The target is the flagellar FliJ protein from Psychromonas.

Target sequence: MSGRNLVKNDIYQTIKVIEKHKEHSLLSSVASARQSVEQINSSIESINSILNTPANNDQLHKIISQNNNDYKNLISHVSSNLQKEYINHNNELSRREFHLSRQAARSKLVELFIDQKQQALRKKKAERDQSRLADLISITRKKSIFT

Starting minibinder sequence: DAREEAVEFIEGSADGYGSDEAKDLAEAYINKIEQLFEAFQKAIEDADDEDKEDDEEWLADVIEFLVFMFLDDLLDAEDDED

A model of the two together, with the target as the first chain:
């Protein structure tokens, strides 16, 4: 009797754990993608700060000496490539966030389904235990009558 | 009986999509259903008629839910391919 309910509950727990592991894996995947977007955005901000620094206070301009147009073109090319990378990584972040949202909803539905079924198992067990207790009381009362 | 119906449905669904991902999902879910059925049979060997009816209803419910989970995974995987 109790061994059968242990098997049923073990199967339910296995399903819940599998779905929760999927969710936690996606949480980690989203965090990784978010960190990548933040790193690229920080690089873009650094490059733009260098490009927008006034000439008479710009130590980078003084270090980049003789052909300012060539250095501006190089830095602008780097900035353009970083913008493309930002867009690509931000799209990837959005895709991972969508998959996480779907998995979170699914994990909740799995949990609700299993909780409902476990409640049904407990209810049926309680009904049987009550019936067996009633039988035991009846047997005990019959014994008392014969004394 | 619910096991056989579920396996046929999962195989048919994967064959309809035809992708390697669909076939891998189908295999994974069929293996889960077969493991469930095997463990279930061991658990009910000495069950009385009332317990057996309850256990059969429980098994059908869990298998049906696994088919639902398979369909949700299949649709998610195939949405990524256009």
């Amino acid at each position: 009797m109790s061994g059968r309910n242990l098997v049923k509950n073990d199967i339910y727990q296995t399903i819940k754990v599998i779905e929760k592991h999927k969710e936690h894996s996606l949480l980690s995947s989203v965090a990784s993608a978010r960190q990548s977007v933040e790193q690229i955005n920080s690089s873009i901000e650094s490059i733009n700060s260098i490009l927008n620094t006034p000439a008479n206070n710009d130590q980078l301009h003084k270090i980049i000496s003789q052909n300012n147009n060539d250095y501006k073109n190089l830095i602008s090319h780097v900035s353009s490539n970083l913008q493309k990378e930002y867009i690509n990584h931000n799209n990837e972040l959005s895709r991972r966030e969508f998959h996480l949202s779907r998995q979170a909803a699914r994990s909740k539905l799995v949990e609700l389904f299993i909780d409902q079924k476990q409640q049904a198992l407990r209810k049926k067990k309680a009904e049987r235990d009550q019936s067996r207790l009633a039988d035991l009381i009846s047997i005990t009362r019959k014994k008392s009558i014969f004394t | 009986d619910a096991r056989e119906e579920a396996v046929e449905f999962i195989e048919g669904s994967a064959d309809g999509y035809g992708s390697d991902e669909a076939k891998d999902l189908a295999e994974a879910y069929i293996n889960k259903i077969e493991q469930l059925f095997e463990a279930f049979q061991k658990a009910i060997e000495d069950a009385d008629d009332e317990d057996k009816e309850d256990d059969e209803e429980w098994l059908a419910d869990v298998i049906e839910f696994l088919v639902f989970m398979f369909l949700d995974d299949l649709l998610d995987a195939e949405d990524d391919e256009d």

None of these binders has been made or tested, so every structure and binding effect here is a prediction.

The first variant is W58->Y + M69->L, both in the binder's third helix. The starting design has no reliable placement on FliJ, so we cannot say what its residues touch. After these mutations, the binder is predicted to hold the target more loosely than the start does. Its placement remains uncertain, leaving no contacts to explain the loss.

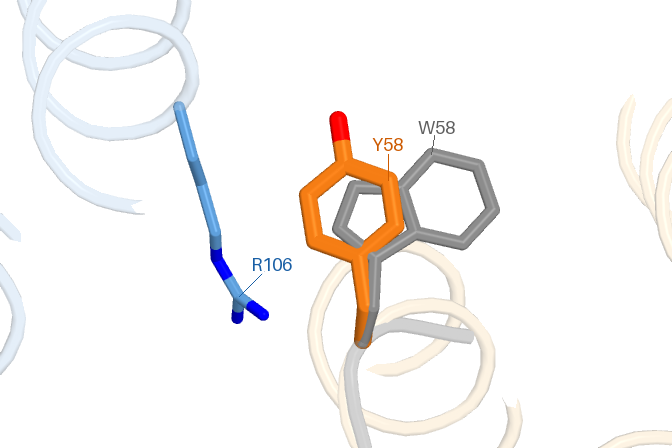
W58->Y near target R106, with the old binder laid onto the new pose, the old side chain gray, the new one orange and the target blue. Dashes in these pictures mark polar contacts in a single prediction; the description keeps to bonds found in a majority of the models.

Next, A39->Q + D76->L changes the second and third helices, again at residues with no known partners. This variant is predicted to bind about as tightly as the start and is not kept. It does settle into a defined position, with binder Q39 against target I11 and binder L76 against target H99 and R102. Leucine can plausibly lie along the histidine ring and the arginine's hydrocarbon stem, though the pair brings no net gain.

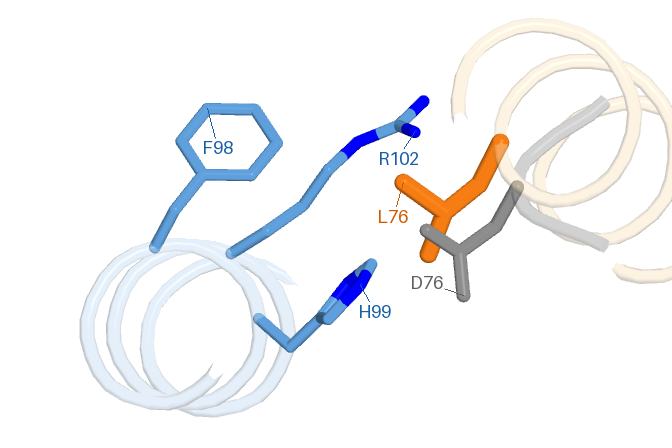
D76->L with target F98, H99 and R102.

E50->D + D76->V alters two acids near opposite ends of the third helix, neither with assignable contacts. Carrying these, the binder is expected to attach about as firmly as before, so the start stays. Binder D50 only grazes target R128, while V76 rests on target R102. Once more, a variant with a hydrophobic residue at 76 finds a position without improving.

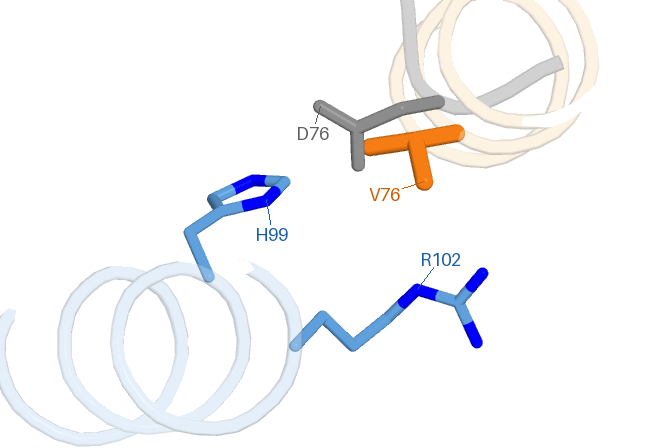
D76->V beside target H99 and R102.

E50->A + E57->D + F65->Y removes one acid, shortens another and adds a hydroxyl to a ring, all in the start's unplaced third helix. The predicted effect on binding is negative. No dependable arrangement emerges, and I cannot pin the loss on any one mutation.

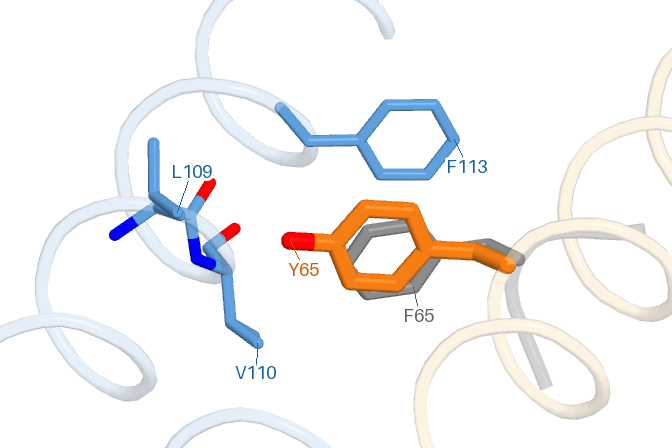
F65->Y with target L109, V110 and F113.

E21->R + D55->Y + D76->E reverses a charge in the second helix and, in the third, trades one aspartate for a ring and lengthens another. Their original partners are unknown. In this model, the combination appears to leave the binder worse at binding than the start. The complex is too uncertain to say why.

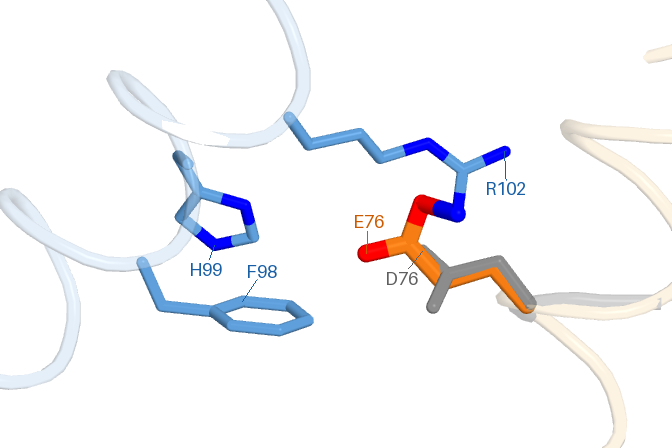
D76->E near target F98, H99 and R102, with the old binder superimposed on the new pose.

D55->E + W58->Y + D61->E lengthens two acids and shrinks the aromatic between them, on successive turns of the third helix with no established contacts. Predicted affinity after these mutations is reduced. The charges are preserved, so side-chain size or shape may matter here, but there is no trustworthy interface to check that against.

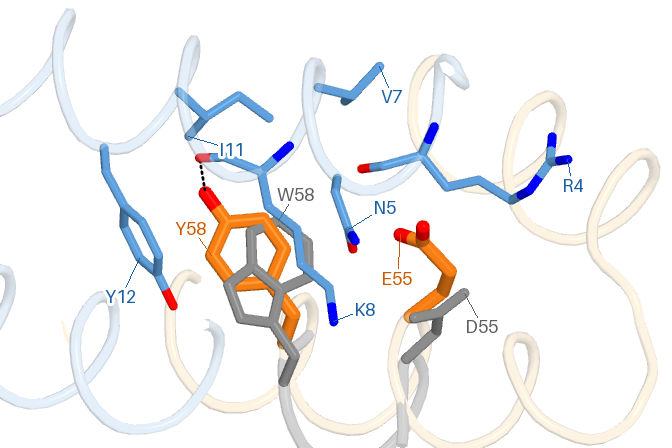
W58->Y and D55->E with target R4, K8, I11 and Y12 among the residues drawn.

Still working from the unplaced start, D55->Y + F65->L + D76->E pairs two mutations we have seen with a smaller, nonaromatic residue at 65. The modelled binder holds on more loosely than the start and again finds no definite position. Both variants containing D55->Y + D76->E have lost ground, which casts suspicion on that pair without separating its members.

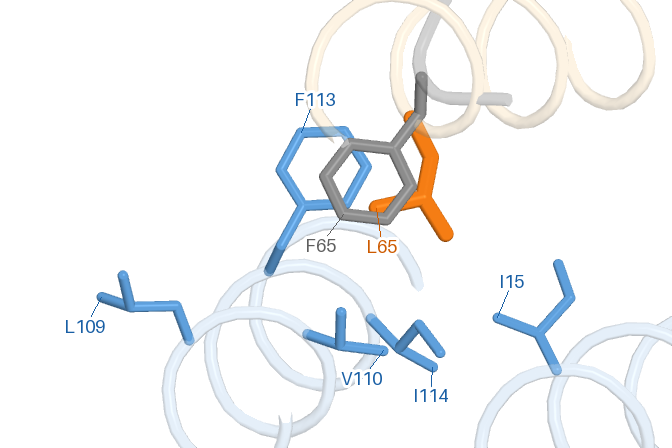
F65->L with target I15, L109, V110, F113 and I114.

E64->G + F65->L + D76->L removes two acids and a ring from the third helix, whose contacts in the start are undefined. This variant is predicted to bind far more tightly and becomes the best design so far. Binder L65 sits in a hydrophobic patch formed by target I15, V110, F113 and I114, L76 lies against target H99 and R102, and G64 makes no lasting contact.

My reading is that the leucines anchor the helix at well-separated points. Each has appeared in other company without a gain, so they may work together. The glycine could contribute too, since no variant isolates it.

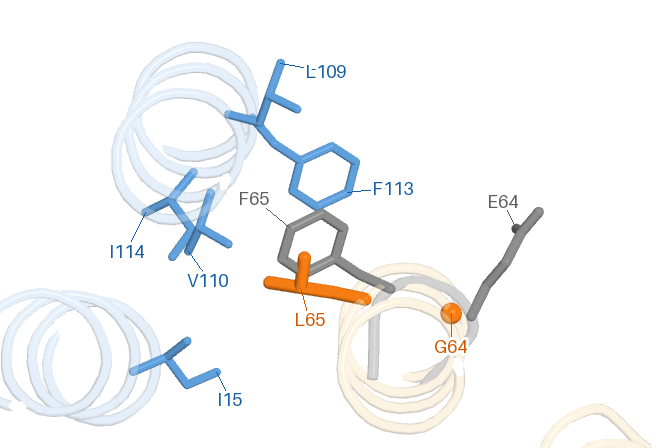
F65->L and E64->G with target I15, L109, V110, F113 and I114.

On that background comes M69->L + D80->E, further along the same helix. Binder M69 lies against target E19 and R106, with a backbone hydrogen bond to R106, and binder D80 hydrogen-bonds to target H99. Carrying both mutations, the binder is expected to attach more firmly, and both go forward.

L69 keeps the methionine's packing partners. E80 retains the hydrogen bond, also packs against H99, and forms a salt bridge with target R95, while far away binder D48 picks up target R132. The extra reach of glutamate is an attractive explanation, although the less flexible leucine may share the credit.

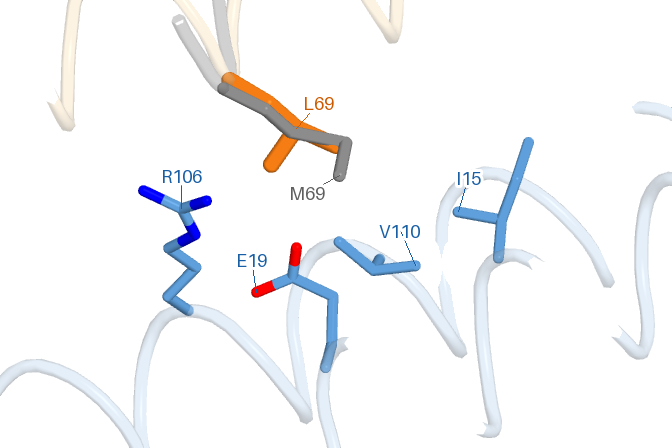
M69->L among target I15, E19, R106 and V110.

E50->K + L65->M changes a binder glutamate that rests on target R128 and the leucine in the hydrophobic patch. The computed effect on binding is strongly negative, and the variant is dropped. K50 has no stable partner, and M65 keeps target I15, F113 and I114 but loses V110. The binder also gives up the D48 salt bridge and a backbone hydrogen bond between its D72 and target R102, though its L69 gains one to target R106. Lysine is probably repelled by R128, and methionine may fit the patch less well; either could dominate.

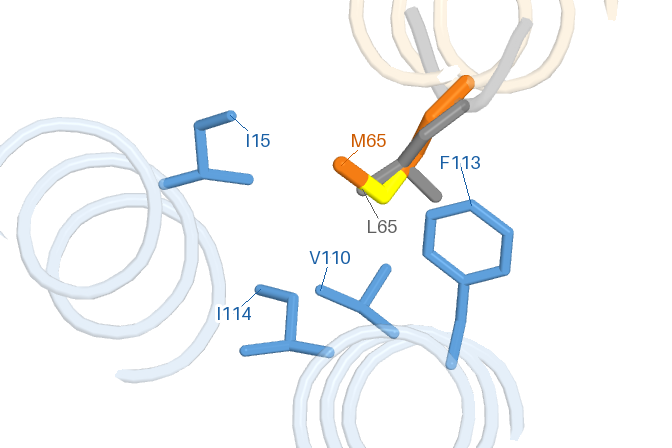
L65->M with target I15, V110, F113 and I114.

D51->N + L65->N + D73->S puts neutral polar residues along the third helix. In the best design so far, D51 forms salt bridges with target R4 and R128, L65 occupies the patch, and D73 pairs with target K22 and R106. In the model, the binder appears far worse at binding, so none is kept. It no longer has a reliable position at all. That would fit the loss of charge pairing on both sides of the patch, together with the cost of placing an amide among hydrocarbon side chains.

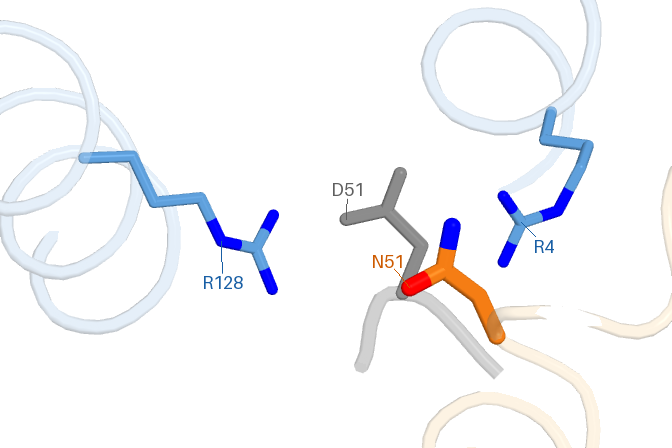
D51->N with target R4 and R128.

In A43->S + D73->E, the second-helix alanine being replaced just brushes target R4 and V7, and the aspartate is the one paired with target K22 and R106. Predicted affinity is sharply reduced, and the pair is discarded. Yet E73 keeps those salt bridges, S43 still brushes R4, and binder L69 adds contact with target V110. The contacts do not explain a loss this large. A longer acid might be cramped, or serine might weaken the helix, but both are guesses.

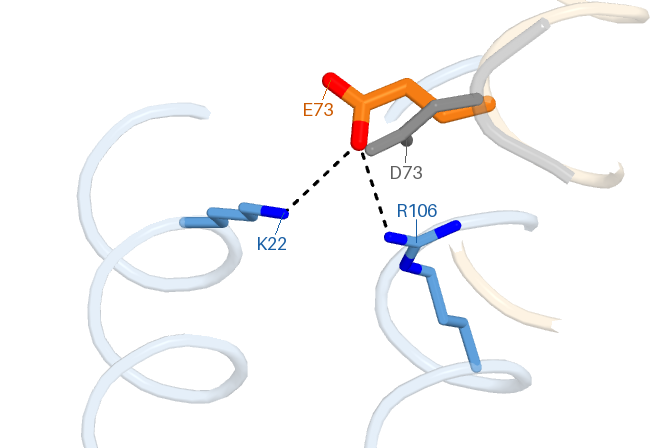
D73->E with target K22 and R106.

K32->L + A39->Q + K42->D changes three second-helix residues, none in steady contact with FliJ. After these mutations, the binder is predicted to hold on more tightly than the best design so far, and it takes over that role. L32 now packs against target I18, Q39 lightly touches target V7, D10 and I11, and D42 stays free.

Their neighbours engage as well: binder Y29 hydrogen-bonds to target K22, binder L36 meets target I15, and binder F40 meets target I11. The binder's D48 salt bridge and D72 backbone hydrogen bond are lost. The second helix seems to seat more fully, and removing lysines may suit so basic a surface, but the individual contributions are unresolved.

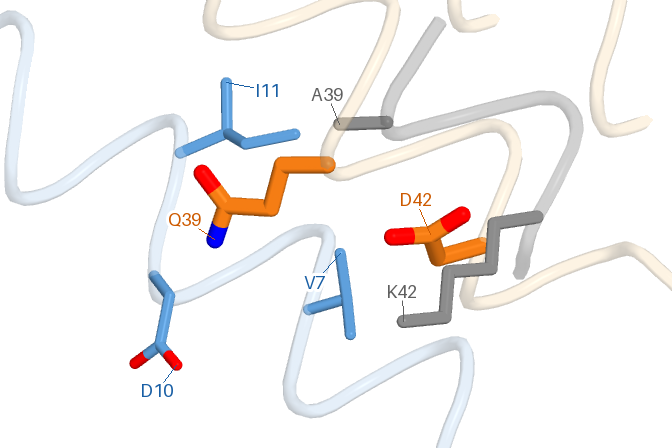
A39->Q and K42->D with target V7, D10 and I11.

D54->M + D55->W + L66->N returns to the third helix. Binder D54 makes salt bridges with target K124 and R128, binder D55 with target R4 and K8, and binder L66 leans on target I15. With these mutations, the binder is expected to attach far less firmly, and they are left behind. A defined placement disappears too. The likely trouble is mismatched chemistry, with bulky hydrophobic groups offered to basic residues and an amide to an isoleucine.

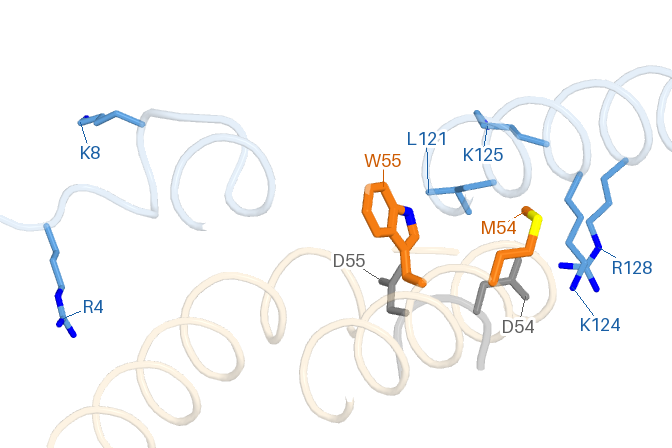
D54->M and D55->W with target R4, K8, L121, K124, K125 and R128.

In G16->R + N31->D + A43->E, binder G16 in the first helix and N31 in the second have no persistent target contact, while A43 now sits against target V7. The predicted effect is roughly neutral, so the best design so far stands. R16 and D31 remain unengaged, E43 still packs on the valine, and binder Q39 gains a hydrogen bond to target D10. These positions seem tolerant, presumably because they lie outside the interface or at its rim.

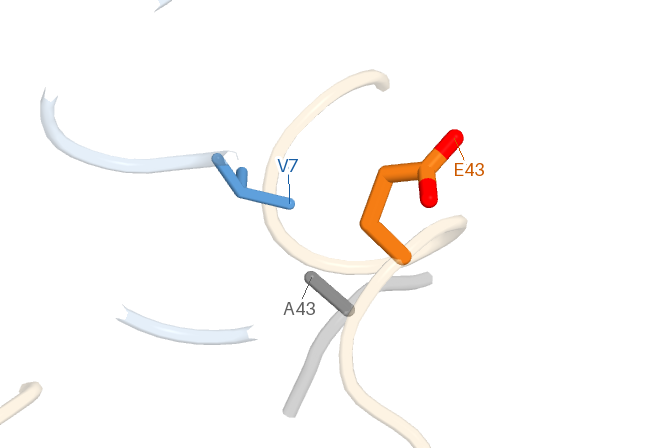
A43->E beside target V7.

D1->S + I44->S changes the binder's N-terminal loop residue, which has no steady partner, and a second-helix isoleucine that only skims target R4. In this model, the binder appears no better or worse at binding, and the mutations are not retained. S1 stays free and S44 still skims R4. Binder Q39 gains the hydrogen bond to target D10, while binder F40 loses its packing on target I11. Probably neither replaced residue contributes much to the interface.

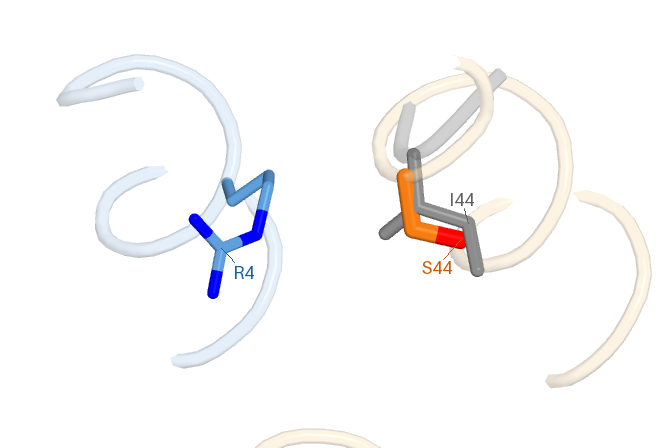
I44->S beside target R4.

The best design overall is therefore the one carrying K32->L + A39->Q + K42->D + E64->G + F65->L + M69->L + D76->L + D80->E. It is predicted to bind far better than the start, with a confidently modelled interface.

Final sequence: DAREEAVEFIEGSADGYGSDEAKDLAEAYINLIEQLFEQFQDAIEDADDEDKEDDEEWLADVIGLLVFLFLDDLLLAEDEED

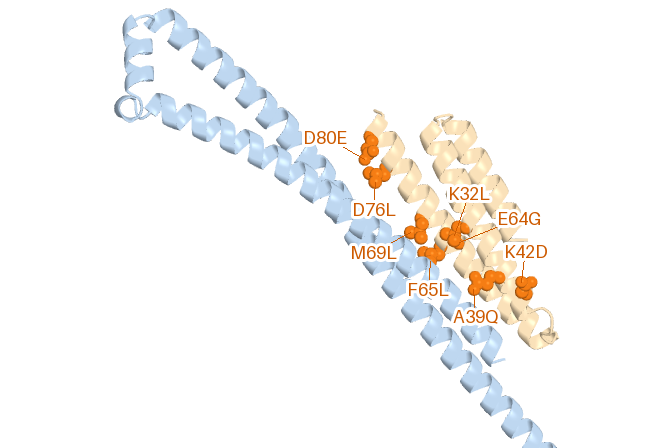
The whole final complex, with the target pale blue, the binder pale orange and the side chains that differ from the start as orange spheres.

What the predictions favor against FliJ is a hydrophobic stripe bordered by acids, carried mainly by the binder's third helix. At its centre, binder L65 packs on target I15 and F113, L66 on target I15, and L69 on target E19, R106 and V110. Binder L76 extends the stripe to target H99 and R102. In the other direction, binder V62 meets target Y12, and binder W58 lies against target K8, I11 and Y12, hydrogen-bonding to the tyrosine. The second helix widens this surface, with L32, L36, F40 and A43 along the target stretch from V7 to I18, and Y29 hydrogen-bonded to target K22.

Around the stripe, the models favor carboxylates facing the target's lysines and arginines. Binder E50, D51, D54 and D55 meet the target cluster of R4, K8, K124 and R128, and binder D61 pairs with target K117. Binder D72 and D73 engage the target group of K22, R102 and R106, and binder E80 reaches target R95.

The predictions argue against neutralizing or reversing those paired acids, putting polar residues at binder positions 65 and 66, or exchanging L65 for methionine, although each warning comes from mutations made in combination. Even keeping the charge is no guarantee, as the variant containing D73->E shows. Binder positions 1, 16, 31 and 44 look the most open to change.